# Side-chain changes in a nanobody against tubulin-specific chaperone A

The target, tubulin-specific chaperone A from Trichonephila clavata: MSKEILVVLNRKRGSVKTQLTRIKDFINNPDEKDKIKLELKMDTLKSLRIKLSDIRNEYYEVVTKESDLEPLELEILDLEDDCEDIQSSSMEKFAELSQLL

The starting binder, a 125-residue nanobody (VHH): QVQLVESGGGVVQPGRSLRLSCAASGSTSSINRMGWYRQAPGKQRELVASIRIEGGRTNYADSVKGRFTISRDNSKNTMYLQMNSLKPEDTAVYYCYARTGSFLDLPPGEVEDYWGQGTQVTVSS

The two are predicted to dock like this:
């Protein structure tokens, strides 16, 4: 029962990680200048942050062994920090694209 | 291939301060996060504070916010935990940790966790 929940949670975390990587690559691509696409990526980032928060809470409810929880906590912290960095970079890129005439 | 050595633990009265140090050696260039866990007798080990090496972003447990400050001296590969306004509830073994790699790096799974041996902090009158 709890093993099946962990498999699902691990897949959800992997999906968040993949989508964050794609957003990061989009923002860091200097040839990418489409403001509408950027706004869509920023909306996706908001959704991913909510998903990550939900995943974190569910890990705390399901994982009972301390040695199993610590690596997951550290992975979630890294992803949360990546979200903050991507958010800051997206806002900078949005400002830059808004100044192009 | 990362080694962590804690120091600065001890016995102090409530309301006093301690500063913990964690010196990192070995392949330290791959470290992306450092921090502190603690374990009180009969309790689960809990995350106290962490610092992301790139950008310096910090995270704290709610129970220590406003009292503890994590910092790092990059030139010395040393991390510090300044613990102010200590309470008996802070009594625990404090473990330094370091995490290598990044979760956004490809391929996944190159992350390694390293732990110190722990240092005792006792807060009692």
């Amino acid at each position: 029962m709890s093993k099946e929940i962990l498999v699902v949670l691990n897949r959800k975390r992997g999906s968040v990680k993949t989508q964050l990587t794609r957003i990061k690559d989009f923002i860091n691509n200097p040839d990418e200048k489409d403001k509408i696409k950027l706004e869509l990526k920023m909306d996706t980032l908001k959704s991913l942050r909510i998903k990550l928060s939900d995943i974190r809470n569910e890990y705390y409810e399901v994982v009972t062994k301390e040695s199993d929880l610590e690596p997951l906590e550290l992975e979630i912290l890294d992803l949360e920090d990546d979200c903050e960095d991507i958010q800051s970079s997206s806002m900078e890129k949005f400002a830059e694209l808004s100044q192009l005439l | 291939q990362v080694q962590l050595v804690e120091s600065g633990g001890g016995v102090v009265q409530p309301g006093r301060s301690l500063r913990l140090s964690c010196a990192a050696s070995g392949s330290t260039s791959s470290i992306n996060r450092m921090g502190w866990y603690r374990q009180a007798p009969g309790k689960q080990r809990e995350l106290v504070a962490s610092i992301r090496i790139e950008g310096g972003r910090t995270n704290y447990a709610d129970s220590v916010k406003g009292r503890f400050t994590i910092s790092r001296d990059n030139s010395k590969n040393t991390m510090y935990l300044q613990m102010n306004s200590l309470k008996p509830e802070d009594t625990a073994v404090y473990y330094c940790y370091a995490r290598t790699g990044s979760f956004l790096d490809l391929p996944p799974g190159e992350v390694e966790d390293y732990w110190g041996q722990g240092t005792q902090v006792t807060v009692s009158s």

The site was helical and largely acidic. Target residues Glu66, Glu70, Glu73, Glu75, Asp78, Asp81, Asp82, Glu84 and Asp85 ran along it, with nonpolar Pro71, Leu74 and Leu77 among them and basic Lys17 and Lys24 to one side. The nanobody met this surface with its three CDR loops and part of its framework.

Numbering is sequential along each chain and follows no antibody scheme. Every structure and binding effect described here was computed, not measured.

## Candidate 1: R57H

Binder Arg57, in CDR2, packed against target Asp81 and Glu84 and formed a salt bridge with Asp85. Histidine in its place was predicted to boost binding, and this candidate became the current lead. His57 lay against all three acids and hydrogen-bonded to Glu84 and Asp85. A compact polar ring may suit this spot better than a long, flexible cation.

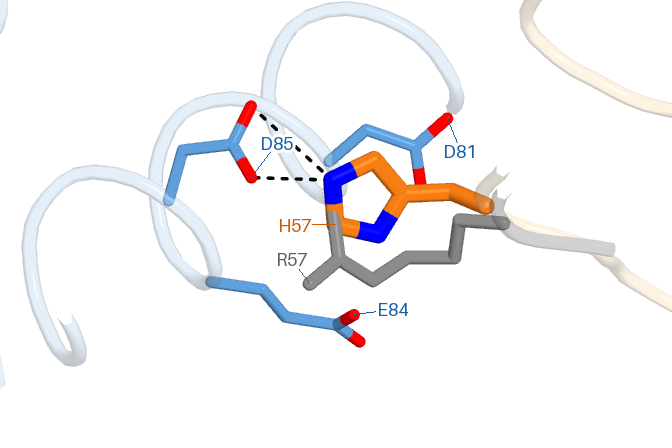
R57H beside target Asp81, Glu84 and Asp85, with the old side chain in gray, the new one in orange and target residues in blue. Only one of the repeated predictions is pictured each time, with dashes for its possible hydrogen bonds; the discussion ignores those that don't recur across predictions.

## Candidate 2: L104E

In CDR3, binder Leu104 rested on target Lys17 and Asp82. The change to glutamate was predicted to diminish binding. Glu104 formed a salt bridge with target Lys24 but gave up the leucine's packing. An exposed ion pair probably could not repay that loss, especially with extra negative charge near an acidic helix.

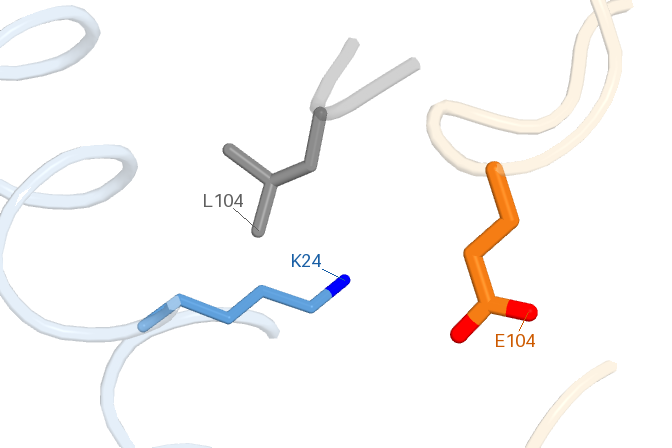
L104E with target Lys24, the old binder overlaid on the new pose.

## Candidate 3: R33A

Binder Arg33, in CDR1, formed salt bridges with target Asp78 and Asp81, packed on Leu77 and hydrogen-bonded to its backbone. Cutting it back to alanine was predicted to diminish binding sharply. No reliable bound arrangement emerged. A methyl group has neither the reach nor the charge for those contacts, which suggested that Arg33 was an anchor.

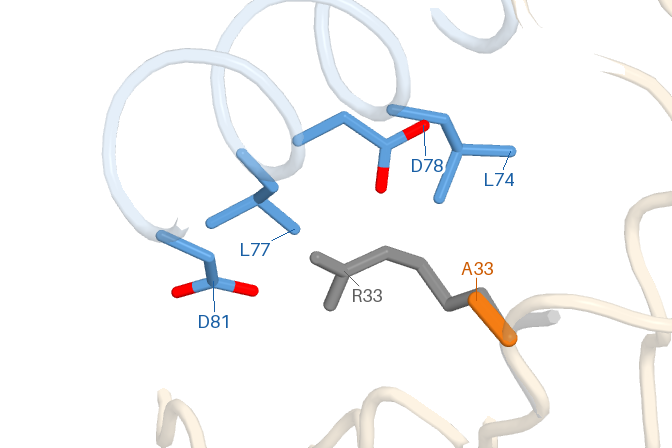
R33A near target Leu74, Leu77, Asp78 and Asp81, the variant overlaid on the earlier design's pose.

## Candidate 4: H57R/R99Y/D113N

Binder His57 hydrogen-bonded to target Glu84 and Asp85. In CDR3, Arg99 lay on target Leu74 and hydrogen-bonded to the Pro71 backbone, while Asp113 only grazed those residues. Together, the three changes were predicted to diminish binding.

Arg57 returned to its original contacts, Tyr99 packed on target Leu74 and Glu75 without the backbone bond, and Asn113 stayed marginal. Binder Asn59 gained a hydrogen bond to target Asp81, while binder Leu104 left Lys17. Undoing R57H plausibly contributed, but the cost could not be divided among the changes.

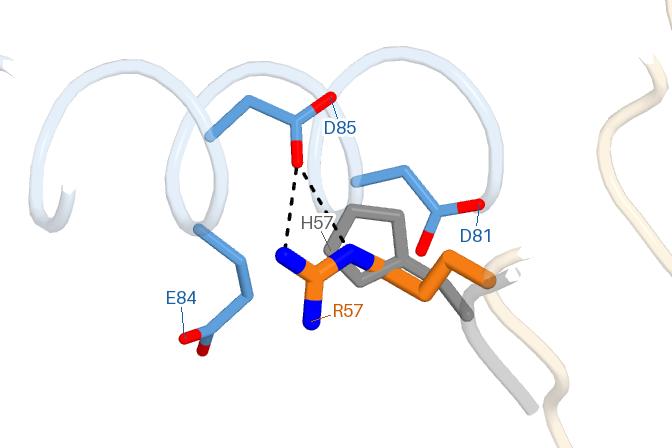
The H57R change with target Asp81, Glu84 and Asp85.

## Candidate 5: D113F

Binder Asp113, with its faint contact to target Pro71 and Leu74, was replaced by phenylalanine. The prediction was for diminished binding. The ring did pack on both residues, but binder Arg99 lost its own contact with Leu74. The bulky newcomer may have crowded a useful neighbor.

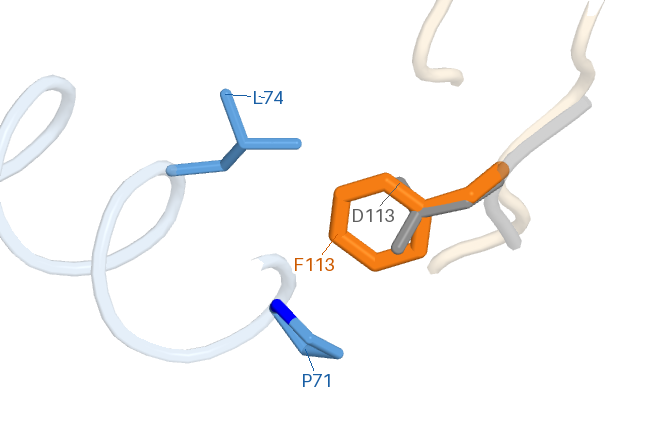
D113F beside target Pro71 and Leu74.

## Candidate 6: R99Y

This candidate changed only binder Arg99, which touched target Leu74 and the Pro71 backbone. Tyrosine there was predicted to diminish binding. It kept the Leu74 packing but not the hydrogen bond, and binder Arg52 lost a salt bridge to target Asp85. Removing a positive charge from so acidic a site probably added to the cost.

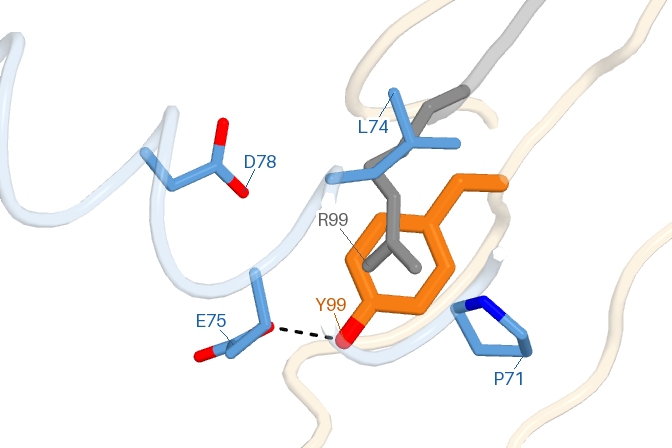
R99Y among target Pro71, Leu74, Glu75 and Asp78.

## Candidate 7: Y97F

Binder Tyr97, in CDR3, packed on target Leu74. Removing its hydroxyl was predicted to boost binding, making Y97F part of the current lead alongside R57H. Phe97 kept the same packing, while binder Arg33 lost its bond to the target Leu77 backbone and binder Arg52 its salt bridge to Asp85. These contacts did not explain the gain, though shedding a polar group beside a leucine may have helped.

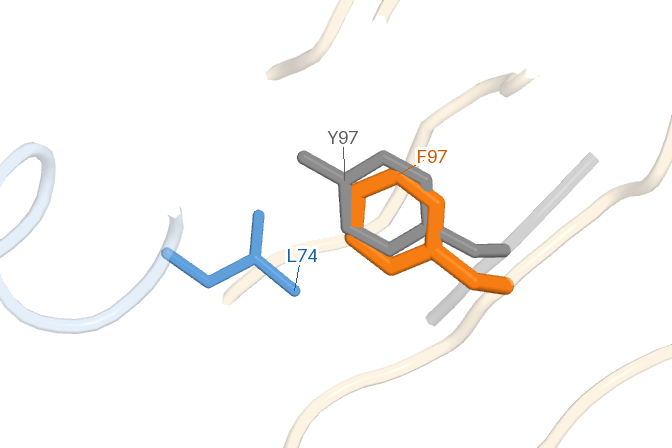
Y97F against target Leu74.

## Candidate 8: F97M/R99F

Binder Phe97 and Arg99 both lay on target Leu74, and in the current lead Arg99 also formed a salt bridge with Asp78. Changing them to methionine and phenylalanine was predicted to diminish binding greatly. The model found no convincing way to dock this candidate. Loss of the arginine's charge would be consistent with R99Y, although the methionine's share remained unknown.

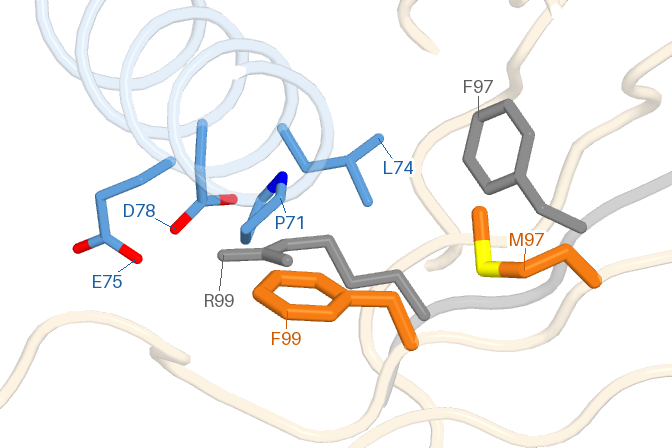
F97M/R99F with target Pro71, Leu74, Glu75 and Asp78.

## Candidate 9: R52K

Binder Arg52, in CDR2, packed on target Asp81, paired with Asp82 and hydrogen-bonded to the Asp78 backbone. Lysine was predicted to diminish binding. It preserved the packing and the salt bridge but lost the backbone bond. Charge alone seemed insufficient here, probably because arginine's broad guanidinium group can serve several acceptors at once.

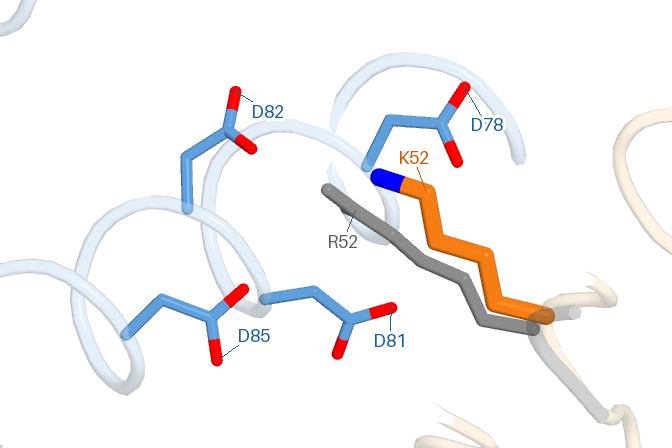
R52K facing target Asp78, Asp81, Asp82 and Asp85.

## Candidate 10: R52Y/L106Y

Tyrosines replaced binder Arg52, which engaged target Asp78, Asp81 and Asp82, and CDR3 Leu106, whose backbone hydrogen-bonded to target Lys17. The pair was predicted to diminish binding severely, and no dependable complex was obtained. Tyrosine cannot reproduce the salt bridging of Arg52, a likely cause, but added bulk at position 106 could also have mattered.

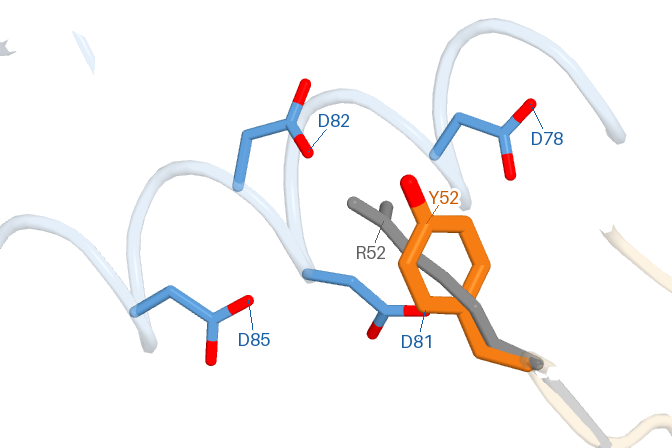
The R52Y change near target Asp78, Asp81, Asp82 and Asp85, the variant overlaid on the earlier design's pose.

## Candidate 11: F103K

Binder Phe103, in CDR3, had packed extensively in the starting model but only brushed target Asp82 in the current lead. Lysine was predicted to leave binding about the same and was not carried forward. Lys103 just reached target Lys17, and binder Arg99 gained a salt bridge to Glu75. With neither side chain well engaged, the position appeared tolerant.

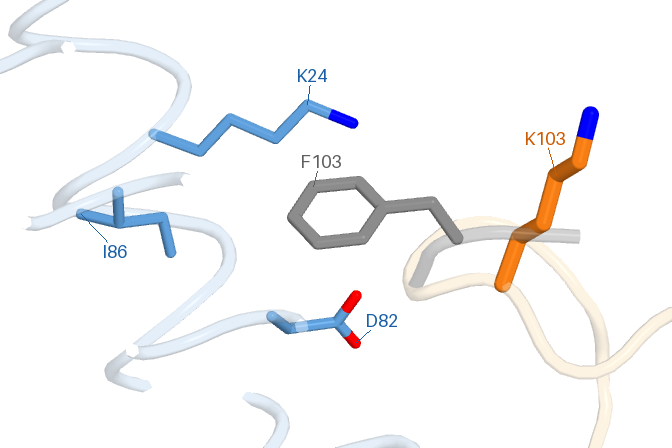
F103K with target Lys24, Asp82 and Ile86.

## Candidate 12: R33V/H57M

Binder Arg33 lay on target Leu77 and paired with Asp78 and Asp81, while His57 packed on Asp81 and Asp85 and hydrogen-bonded to the latter. Valine and methionine at these positions were predicted to diminish binding markedly. The bound geometry was too uncertain to interpret. Both changes put nonpolar groups opposite carboxylates, and R33A suggested that losing Arg33 could have been enough by itself.

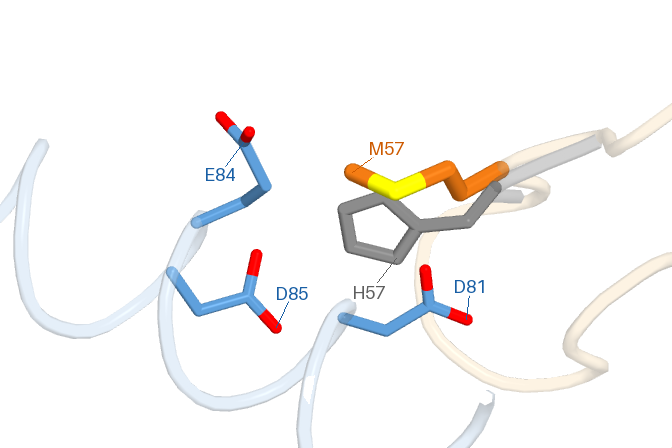
The H57M change near target Asp81, Glu84 and Asp85, the variant overlaid on the earlier design's pose.

## Candidate 13: D113N

Binder Asp113, still at the fringe of target Pro71 and Leu74, was changed to asparagine, this time alone. Binding was predicted to diminish steeply. Asn113 hardly met Leu74, but contacts shifted elsewhere. Binder Arg52 traded target Asp82 and the Asp78 backbone for Asp85, and binder His57 left Asp81. Binder Arg33 regained the Leu77 backbone, and Arg99 packed on Asp78. The local contacts did not explain so large an effect, which may have reflected this wider rearrangement.

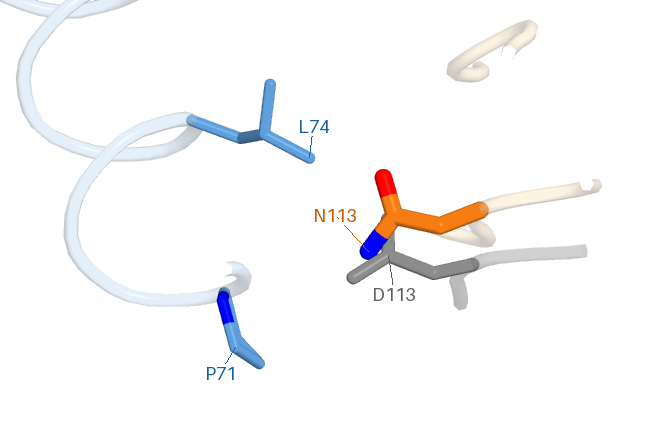
D113N beside target Pro71 and Leu74.

## Candidate 14: F97T

Threonine replaced binder Phe97, which rested on target Leu74. Predicted binding was essentially unchanged, and the current lead kept phenylalanine. Thr97 made no persistent contact with the target. The ring's packing therefore seemed dispensable, consistent with the idea that Y97F had helped by removing the tyrosine hydroxyl.

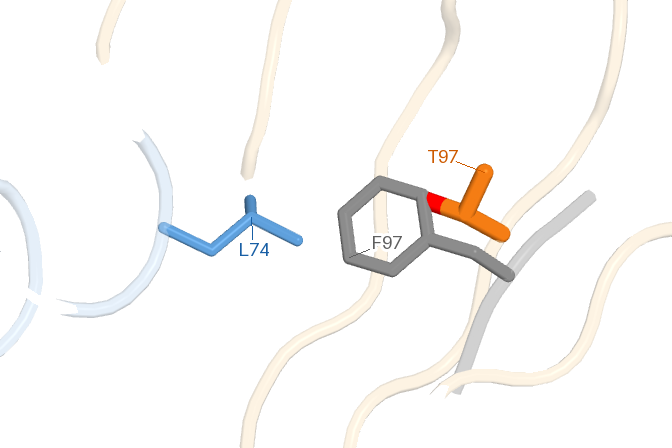
F97T with target Leu74.

## Candidate 15: N59H/D113L

Binder Asn59, in CDR2, packed on target Leu77, and Asp113 skimmed Pro71 and Leu74. Histidine and leucine together were predicted to boost binding, and both entered the current lead.

His59 stayed on Leu77, and Leu113 packed on Leu74. Binder Arg33 recovered its bond to the Leu77 backbone and framework Leu47 met target Glu73, while framework Gln44 lost its packing on Glu66. Leucine may fit the nonpolar patch better than bulky phenylalanine or polar asparagine, but neither change was tested alone.

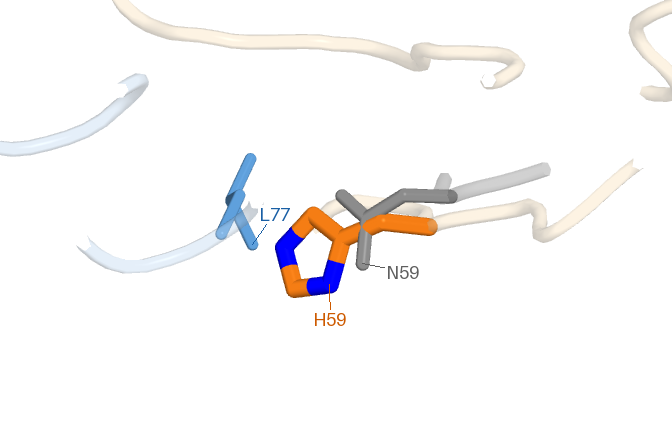
The N59H change against target Leu77.

## Candidate 16: I53S/L106S/V111I

Binder Ile53 in CDR2, and Leu106 and Val111 in CDR3, had no lasting target contact in the current lead. The three changes were jointly predicted to boost binding and were kept.

None of the new side chains settled on the target either. Binder Arg52 gained a salt bridge to target Asp85, and Gln44 returned to Glu66 while losing a bond to the Thr64 backbone. Binder Arg33 lost its Leu77 backbone bond, Leu47 left Glu73, and Glu54 came close to the like-charged target Asp82. The contacts gave no clear explanation, though an indirect effect on loop shape was possible.

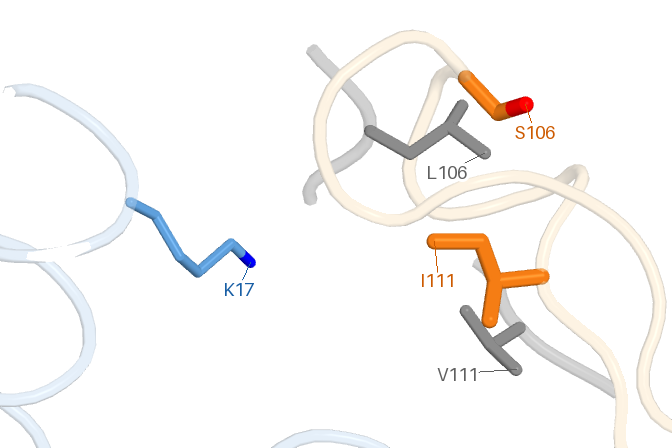
The L106S and V111I changes with target Lys17.

## The resulting design

The best design overall was candidate 16, carrying I53S/R57H/N59H/Y97F/L106S/V111I/D113L. It was predicted to bind far better than the starting nanobody, with a confidently modelled interface.

Its sequence: QVQLVESGGGVVQPGRSLRLSCAASGSTSSINRMGWYRQAPGKQRELVASIRSEGGHTHYADSVKGRFTISRDNSKNTMYLQMNSLKPEDTAVYYCFARTGSFLDSPPGEIELYWGQGTQVTVSS

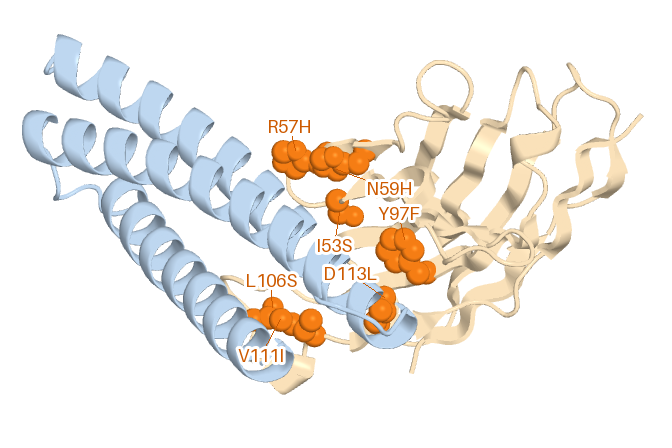
The whole final complex, with the target in pale blue, the binder in pale orange and side chains that differ from the start as orange spheres.

## What this target wants from a binder

Above all, the predictions favored arginines facing the acidic helix. In the final model, binder Arg33 paired with target Asp78 and Asp81, Arg52 with Asp78, Asp81, Asp82 and Asp85, and Arg99 with Asp78. Every candidate that replaced one of them fared worse, even with lysine at 52. Histidine was preferred to arginine at binder position 57, where it hydrogen-bonded to target Asp85. Binder His59, favored only as part of a pair, lay on target Leu77 and bonded to Asp81.

Nonpolar packing complemented these contacts. Binder Leu104 rested on target Lys17, Leu20 and Asp82, and Leu113, introduced with His59, covered Pro71 and Leu74. Framework Tyr37 and Trp115 packed on target Glu70 but were never varied. Binder position 97 accepted phenylalanine or threonine, and position 103 phenylalanine or lysine.

The predictions argued against giving up any of the three arginines, trading the packing of Leu104 for a salt bridge, or placing phenylalanine or asparagine at 113. They also showed that positions with little direct contact could matter, so each change was best judged across the whole interface.